# Replacements at the interface of a nanobody and a Hafnia LuxR family regulator

Target, a LuxR family transcriptional regulator from Hafnia: MNLISYTEDYYLESAISHMIFASEIENTTDTMDKNSVDSLFDHIILFNDKKPSDNLLLLSNCHDFKPGDKILVISDIVTVEIIGRFIREQCELMVKSIKSIVPNGLVTFMFRPYEKENVFLCGTHYKPLLTHTEKTFLQSLRTAQANRELIEKLKTKTASSHKRNIMRKMGMLHTQALLSYINTTSFPHVLAHL

Starting binder, a nanobody of 119 residues: QVQLAETGGGLVQPGGARTLSCAASESIFRIYPMGWYRQAPGKPRELVAEIKSNGRAYYGDSLKGRFTISRDNAANTVNLQMNNLAPEDTALYYCNANRYWGGKKNEYWGQGTQVTVSS

The site comprised the target's N-terminal segment (Met1 to Ser5), a helical face including Ser17, Ile20, Phe21 and Glu24, and a charged patch including Asp42, Lys66 and Asp69. The binder's CDR3 loop paired with the N-terminal backbone and shared the helical face with CDR1, while CDR2 met the charged patch. Numbering is sequential along each chain and follows no antibody scheme. All structures and binding changes were computed, not observed in experiments.

## The N-terminal strand and the charged patch

The prediction for R99T with G102Y was a large loss of binding relative to the starting design. Binder Arg99 had formed a salt bridge with target Glu24 and a hydrogen bond to the Met1 backbone, while binder Gly102 had paired with the backbone of target Leu3. The variant could not be placed reliably. Threonine lacks arginine's charge and reach, and tyrosine may have crowded the paired strands.

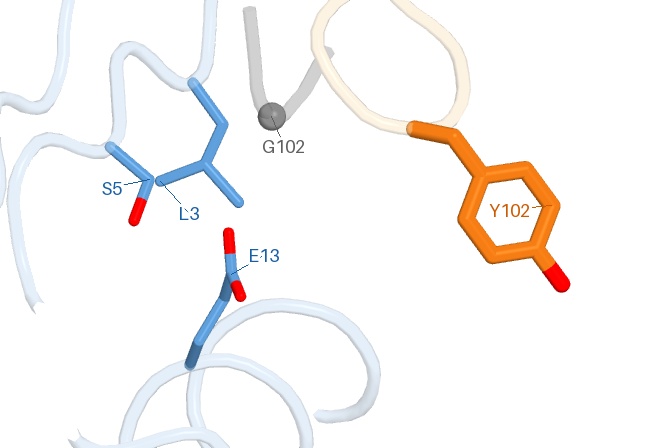
G102Y is laid onto the earlier pose near target Leu3, Ser5 and Glu13, with the old side chain gray, the new one orange and target residues blue. These views use one predicted model apiece and draw its polar contacts as dashes; the discussion ignores those that don't recur across predictions.

With R99N and W101H swapped in, the nanobody was predicted to be a weaker binder. No dependable pose emerged, but asparagine could not have kept the salt bridge to target Glu24. Binder Trp101 had rested against target Leu3, Ser17 and Ile20, a mostly nonpolar surface that a smaller, more polar histidine would probably cover less well.

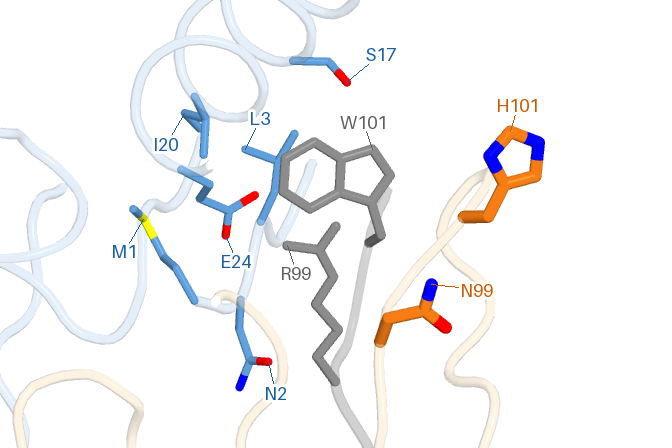
W101H and R99N are overlaid on the earlier pose beside target Met1, Leu3, Ile20 and Glu24.

In the presence of E50W and W101H, modelled binding was greatly diminished. The variant again lacked the tryptophan at binder position 101, and it also gave up the carboxylate of Glu50, which had paired with target Lys66. Its position on the target was uncertain, so lost charge, lost packing and added bulk all remained possible causes.

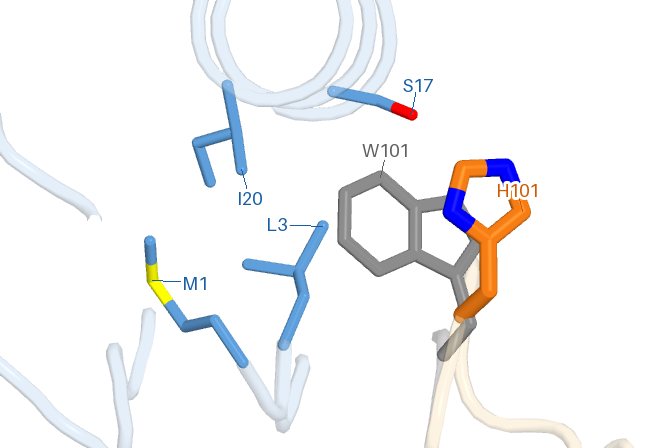
W101H is superimposed on the earlier pose with target Leu3, Ser17 and Ile20.

Once R56K and Y58Q were made, the predicted interaction was severely undermined, and no clear pose was found. Binder Arg56 had formed salt bridges with target Asp42 and Asp69 and a hydrogen bond to the Gly68 backbone. Binder Tyr58 had lain against target Lys66 and Pro67. Lysine kept the positive charge, which suggested that arginine's branched head group, the aromatic ring or both were needed. The starting design remained the best design so far.

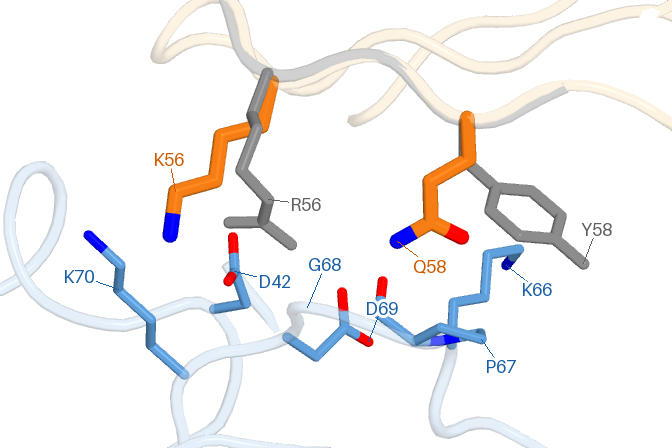
R56K and Y58Q are laid onto the earlier pose near target Asp42, Lys66, Pro67 and Asp69.

## The surface around target Glu24, Asp38 and Asp42

I31R with S53T was predicted to benefit binding. Binder Arg31 kept the packing that isoleucine had made against target Phe21 and Glu24 and added a backbone hydrogen bond with Met1. Its positive charge plausibly suited this acidic neighbourhood. Binder Ser53 had only grazed target Met32, whereas Thr53 formed a hydrogen bond to target Asp38.

Elsewhere, binder Asn54 gained a hydrogen bond to the target's Asp38 backbone, and binder Glu50 and Tyr100 gained packing against target Lys66 and Ile4, respectively. Binder Arg99 lost its bond to target Met1. Neither replacement could be credited alone, and both were carried forward in the best design so far.

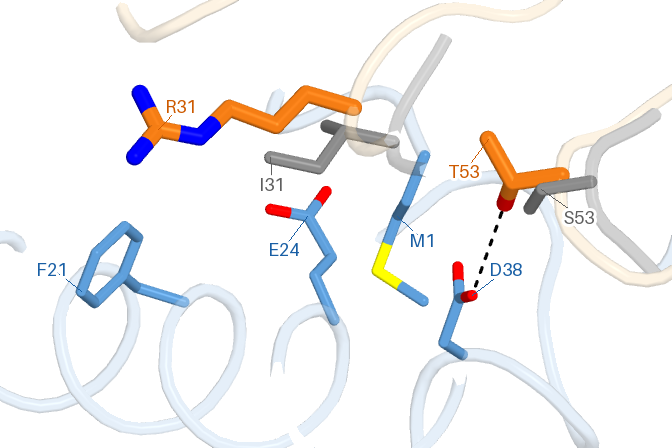
I31R and S53T are shown with target Met1, Phe21, Glu24 and Asp38.

The computed consequence of R56N with R99H was much weaker binding. The replacements removed the binder arginines that had engaged target Asp42 and Asp69 in one region and Glu24 in another. No trustworthy pose resulted, but neither asparagine nor a mostly neutral histidine would be expected to sustain those salt bridges.

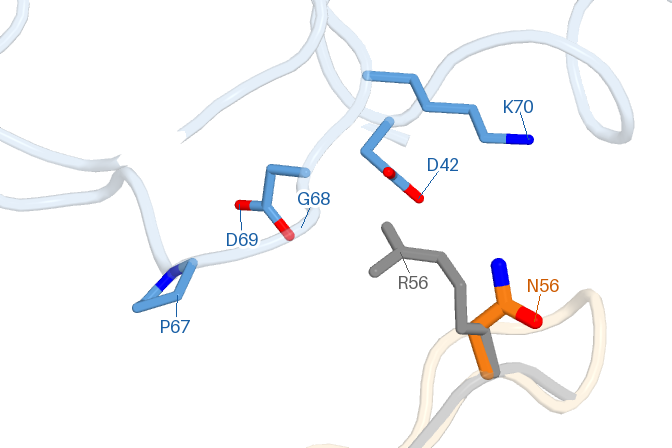
R56N is overlaid on the earlier pose beside target Asp42, Gly68 and Asp69.

The prediction for N54R with A57P was essentially no change in binding. Binder Arg54 exchanged asparagine's hydrogen bond to the backbone of target Asp38 for a salt bridge with that residue and packing against Met32. Binder position 57 had no lasting contact as either alanine or proline. The gains may have been offset, since binder Thr53 lost its bond to target Asp38 and binder Glu50 its packing against target Lys66. The pair was not kept.

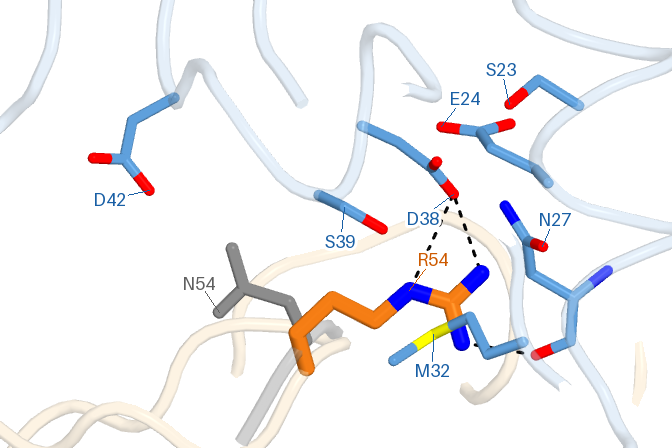
N54R is shown among target Met32, Asp38, Ser39 and Asp42.

Swapping in R56F and K105Y gave what was predicted to be a far weaker binder, with no settled pose. Binder Lys105 had formed a salt bridge with target Asp64, as binder Arg56 had with target Asp42 and Asp69. Uncharged rings probably left these carboxylates without suitable partners.

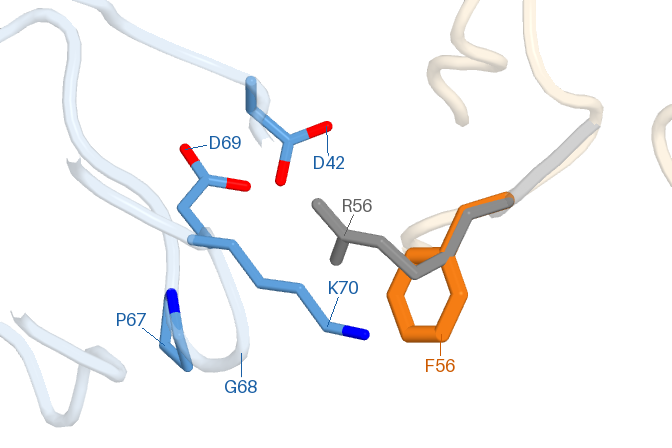
R56F is superimposed on the earlier pose with target Asp42, Gly68 and Asp69.

## Contacts along the N-terminal segment and the target's Lys66 loop

With R99T and G102L present, computed binding was sharply diminished. Binder Thr99 formed hydrogen bonds to target Asn2 and the Met1 backbone, but the salt bridge with Glu24 was gone. Binder Leu102 packed against target Leu3 and Glu13 and kept glycine's backbone bond to Leu3, though not that to Ser5.

Binder Trp101 gained a hydrogen bond to target Ser17, while binder Arg31, Glu50 and Thr53 lost contacts with target Glu24, Lys66 and Asp38, respectively. The new contacts apparently could not make up for lost charge pairing and a shorter backbone pairing.

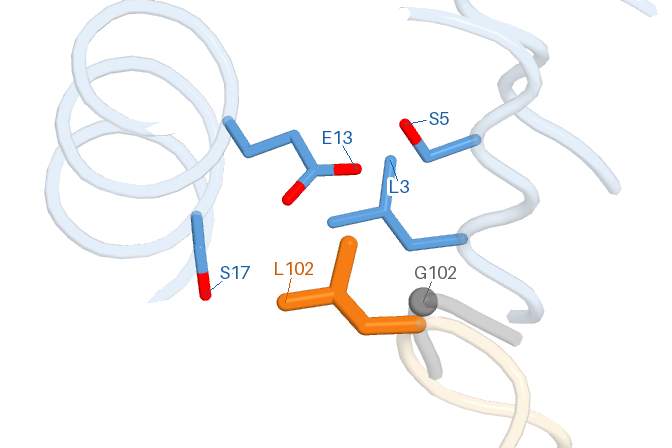
G102L is shown with target Leu3, Ser5, Glu13 and Ser17.

After R30G and R56P were introduced, the modelled interaction was badly undermined, and the binder's placement was unresolved. Glycine removed the binder side chain that had leaned on target Thr28. Proline could not reproduce the bonds from binder Arg56 to target Asp42, Gly68 and Asp69, and it may also have distorted CDR2.

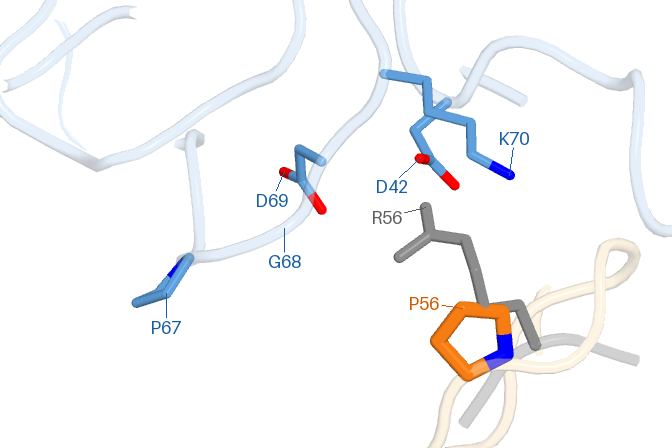
R56P is shown near target Asp42, Gly68 and Asp69.

P33T with G103S appeared beneficial to predicted binding. Local contacts did little to explain this: binder Pro33 had just brushed target Met1 and Thr33 made no persistent contact, while binder Ser103 lightly touched target Ser5 where glycine had had no stable partner. The effect may have been indirect, through loop shape. Binder Arg31 gained a salt bridge with target Glu24 and binder Arg99 regained its bond to the target's Met1 backbone, although binder Thr53 lost its bond to target Asp38. Both replacements joined I31R and S53T in the best design so far.

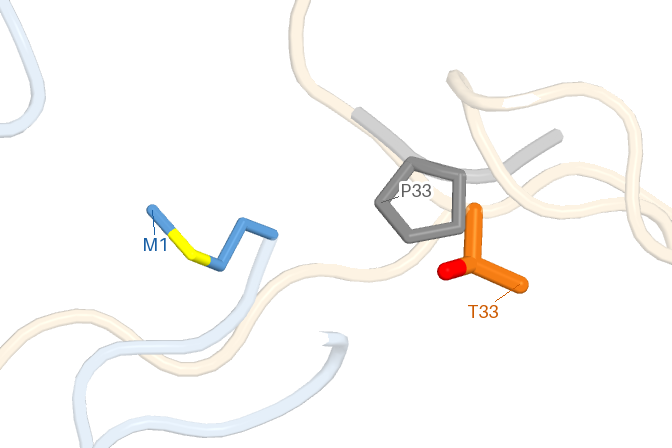
P33T is shown beside target Met1.

The predicted result of Y58T with R99H was greatly weakened binding. Binder Thr58 scarcely reached target Lys66, whereas tyrosine had covered both Lys66 and Pro67. Binder His99 kept the bond to the target's Met1 backbone but not the salt bridge with Glu24. Binder Asn54 also lost a hydrogen bond to target Asp42, and new packing of binder Trp101 against target Phe21 evidently did not compensate.

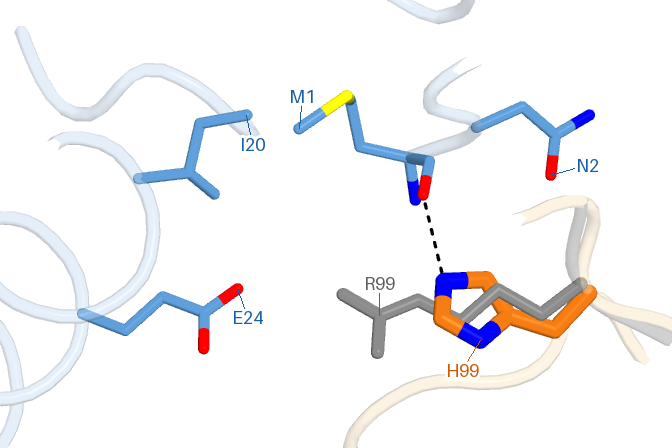
R99H is shown with target Met1, Asn2, Ile20 and Glu24.

For E50Y with S103Y, the prediction was a large loss of binding. Binder Tyr50 still lay against target Lys66 but could not form glutamate's salt bridge. Binder Tyr103 made fuller contact with target Ser5 than serine had, and binder Lys52 gained a salt bridge with target Asp42. The missing charge at position 50 was the most visible explanation, although a cost from bulk at 103 could not be excluded.

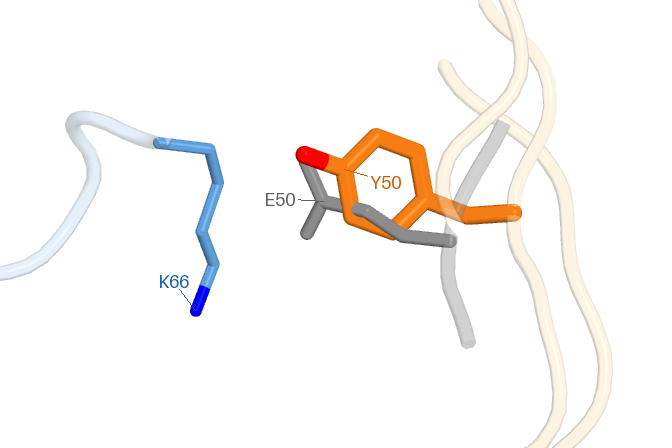
E50Y is shown beside target Lys66.

With R56E and Y58H swapped in, the nanobody was expected to bind far more weakly, and it had no reliable pose. Glutamate would put a negative charge opposite target Asp42 and Asp69, probably turning attraction into repulsion. Histidine offered a smaller ring than tyrosine to target Lys66 and Pro67.

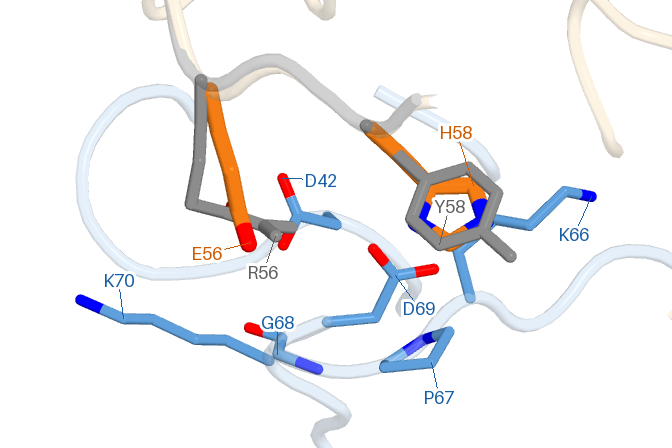
R56E and Y58H are laid onto the earlier pose near target Asp42, Lys66, Pro67 and Asp69.

In the presence of R56H and Y58Q, predicted binding was greatly diminished. The bound arrangement was again uncertain. This variant introduced no negative charge, so losing the salt bridges of binder Arg56 together with the ring of Tyr58 seemed sufficient for a large loss.

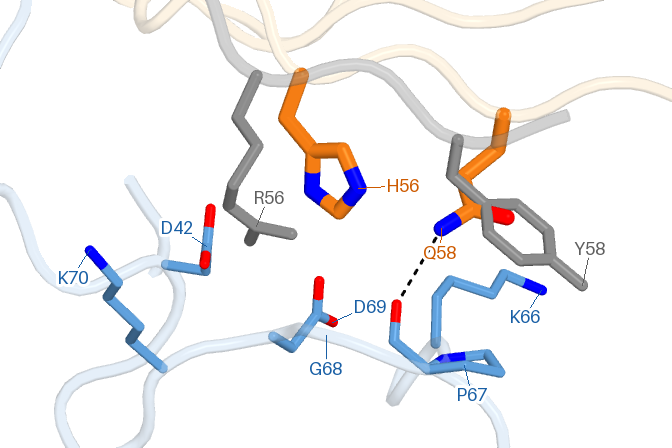
R56H and Y58Q are shown with target Asp42, Lys66, Pro67 and Asp69.

## Binder positions around target Met1 to Ser5

Once T53S and S103G restored the starting residues at those positions, the computed interaction was undermined. Binder position 53 only skimmed target Met1 and Asp38 with either side chain, and binder Gly103 gave up serine's faint contact with target Ser5. These small differences did not explain the decline, but it implied that Thr53, Ser103 or both contributed.

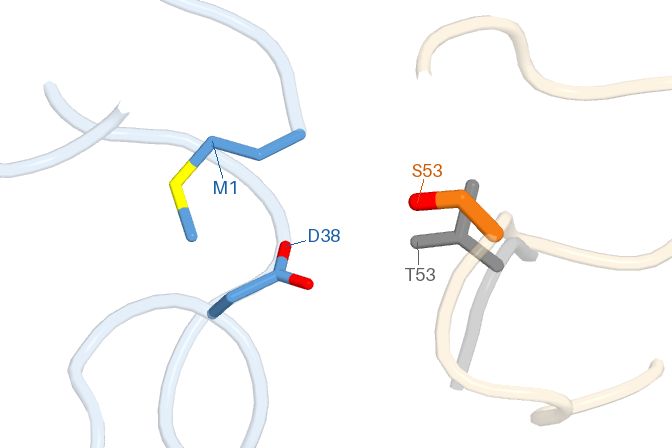
T53S is shown near target Met1 and Asp38.

R31I with S103G appeared highly detrimental to modelled binding, and no convincing pose was obtained. Binder Arg31 had held a backbone bond with target Met1 and a salt bridge with Glu24, the latter impossible for isoleucine. Because the preceding variant shared S103G and lost less, Arg31 probably mattered more than Thr53.

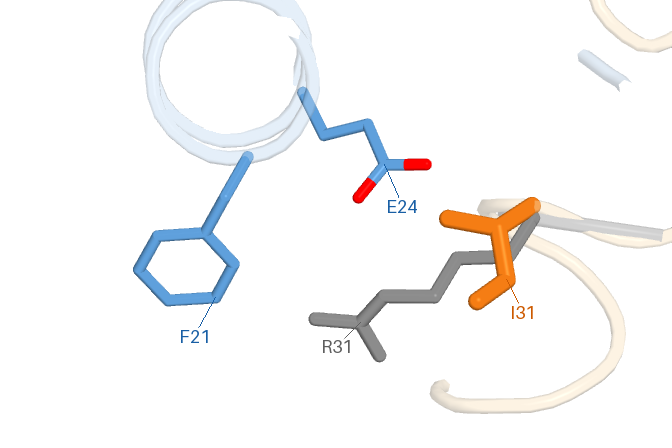
R31I is overlaid on the earlier pose beside target Phe21 and Glu24.

The expected consequence of Y58S with Y100S was much weaker binding. Binder Tyr100 had packed against target Asn2, Ile4 and Asp64 while its backbone bonded to Asn2 and Leu3, and binder Tyr58 had covered target Lys66 and Pro67. The variant could not be positioned with confidence. Serine can make the same backbone bonds, so the loss of aromatic surface was the likelier cause.

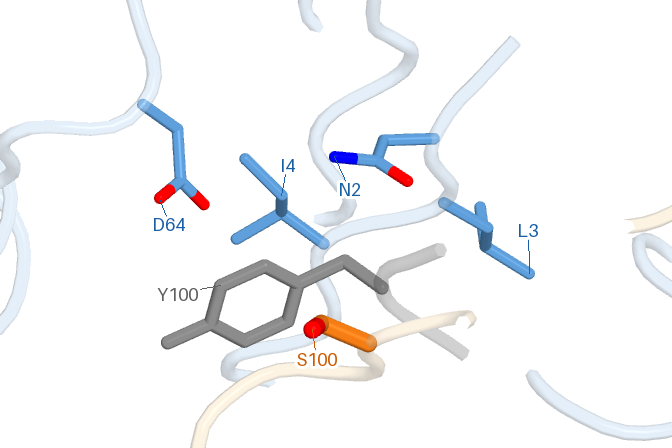
Y100S is shown with target Asn2, Leu3, Ile4 and Asp64.

## The whole interface

The best design overall carried I31R, P33T, S53T and G103S. It was predicted to bind far better than the starting design, and its interface was modelled with moderate confidence.

Final binder: QVQLAETGGGLVQPGGARTLSCAASESIFRRYTMGWYRQAPGKPRELVAEIKTNGRAYYGDSLKGRFTISRDNAANTVNLQMNNLAPEDTALYYCNANRYWGSKKNEYWGQGTQVTVSS

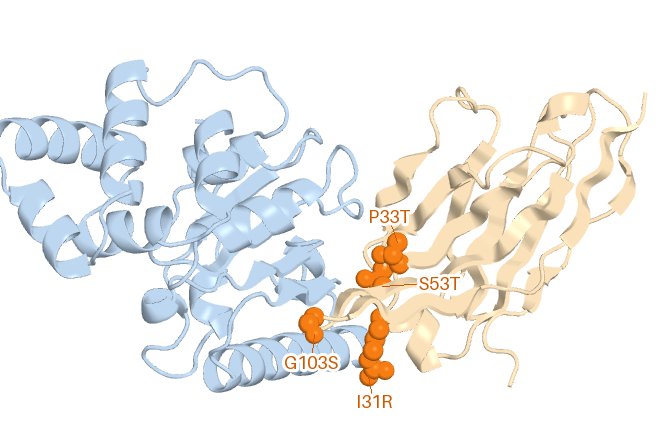
The final complex is shown with the target pale blue, the binder pale orange and the side chains that differ from the start as orange spheres.

The predictions favored a binder that matched the target's charges. Arginines at binder positions 31 and 99 met target Glu24, binder Arg56 and Lys52 met the patch formed by target Asp42 and Asp69, and binder Lys105 met target Asp64. Target Lys66 was best served by an acidic side chain, binder Glu50.

They also favored large aromatic side chains, with binder Tyr58 over target Lys66 and Pro67, binder Tyr100 along the target's N-terminal strand, and binder Trp101 against target Leu3 and Ile20. Glycine at binder position 102 suited the backbone pairing with that strand. Small hydroxyl-bearing residues at 33, 53 and 103 accompanied the gains, for less clear reasons.

Because replacements came in pairs, each single-position preference remained an inference. Overall, the predictions argued against neutralizing or reversing the paired charges, shrinking the aromatic side chains, or adding bulk at binder positions 102 and 103. The most often repeated warning concerned binder Arg56, Tyr58 and Arg99: every variant that replaced any of them was predicted to bind more weakly.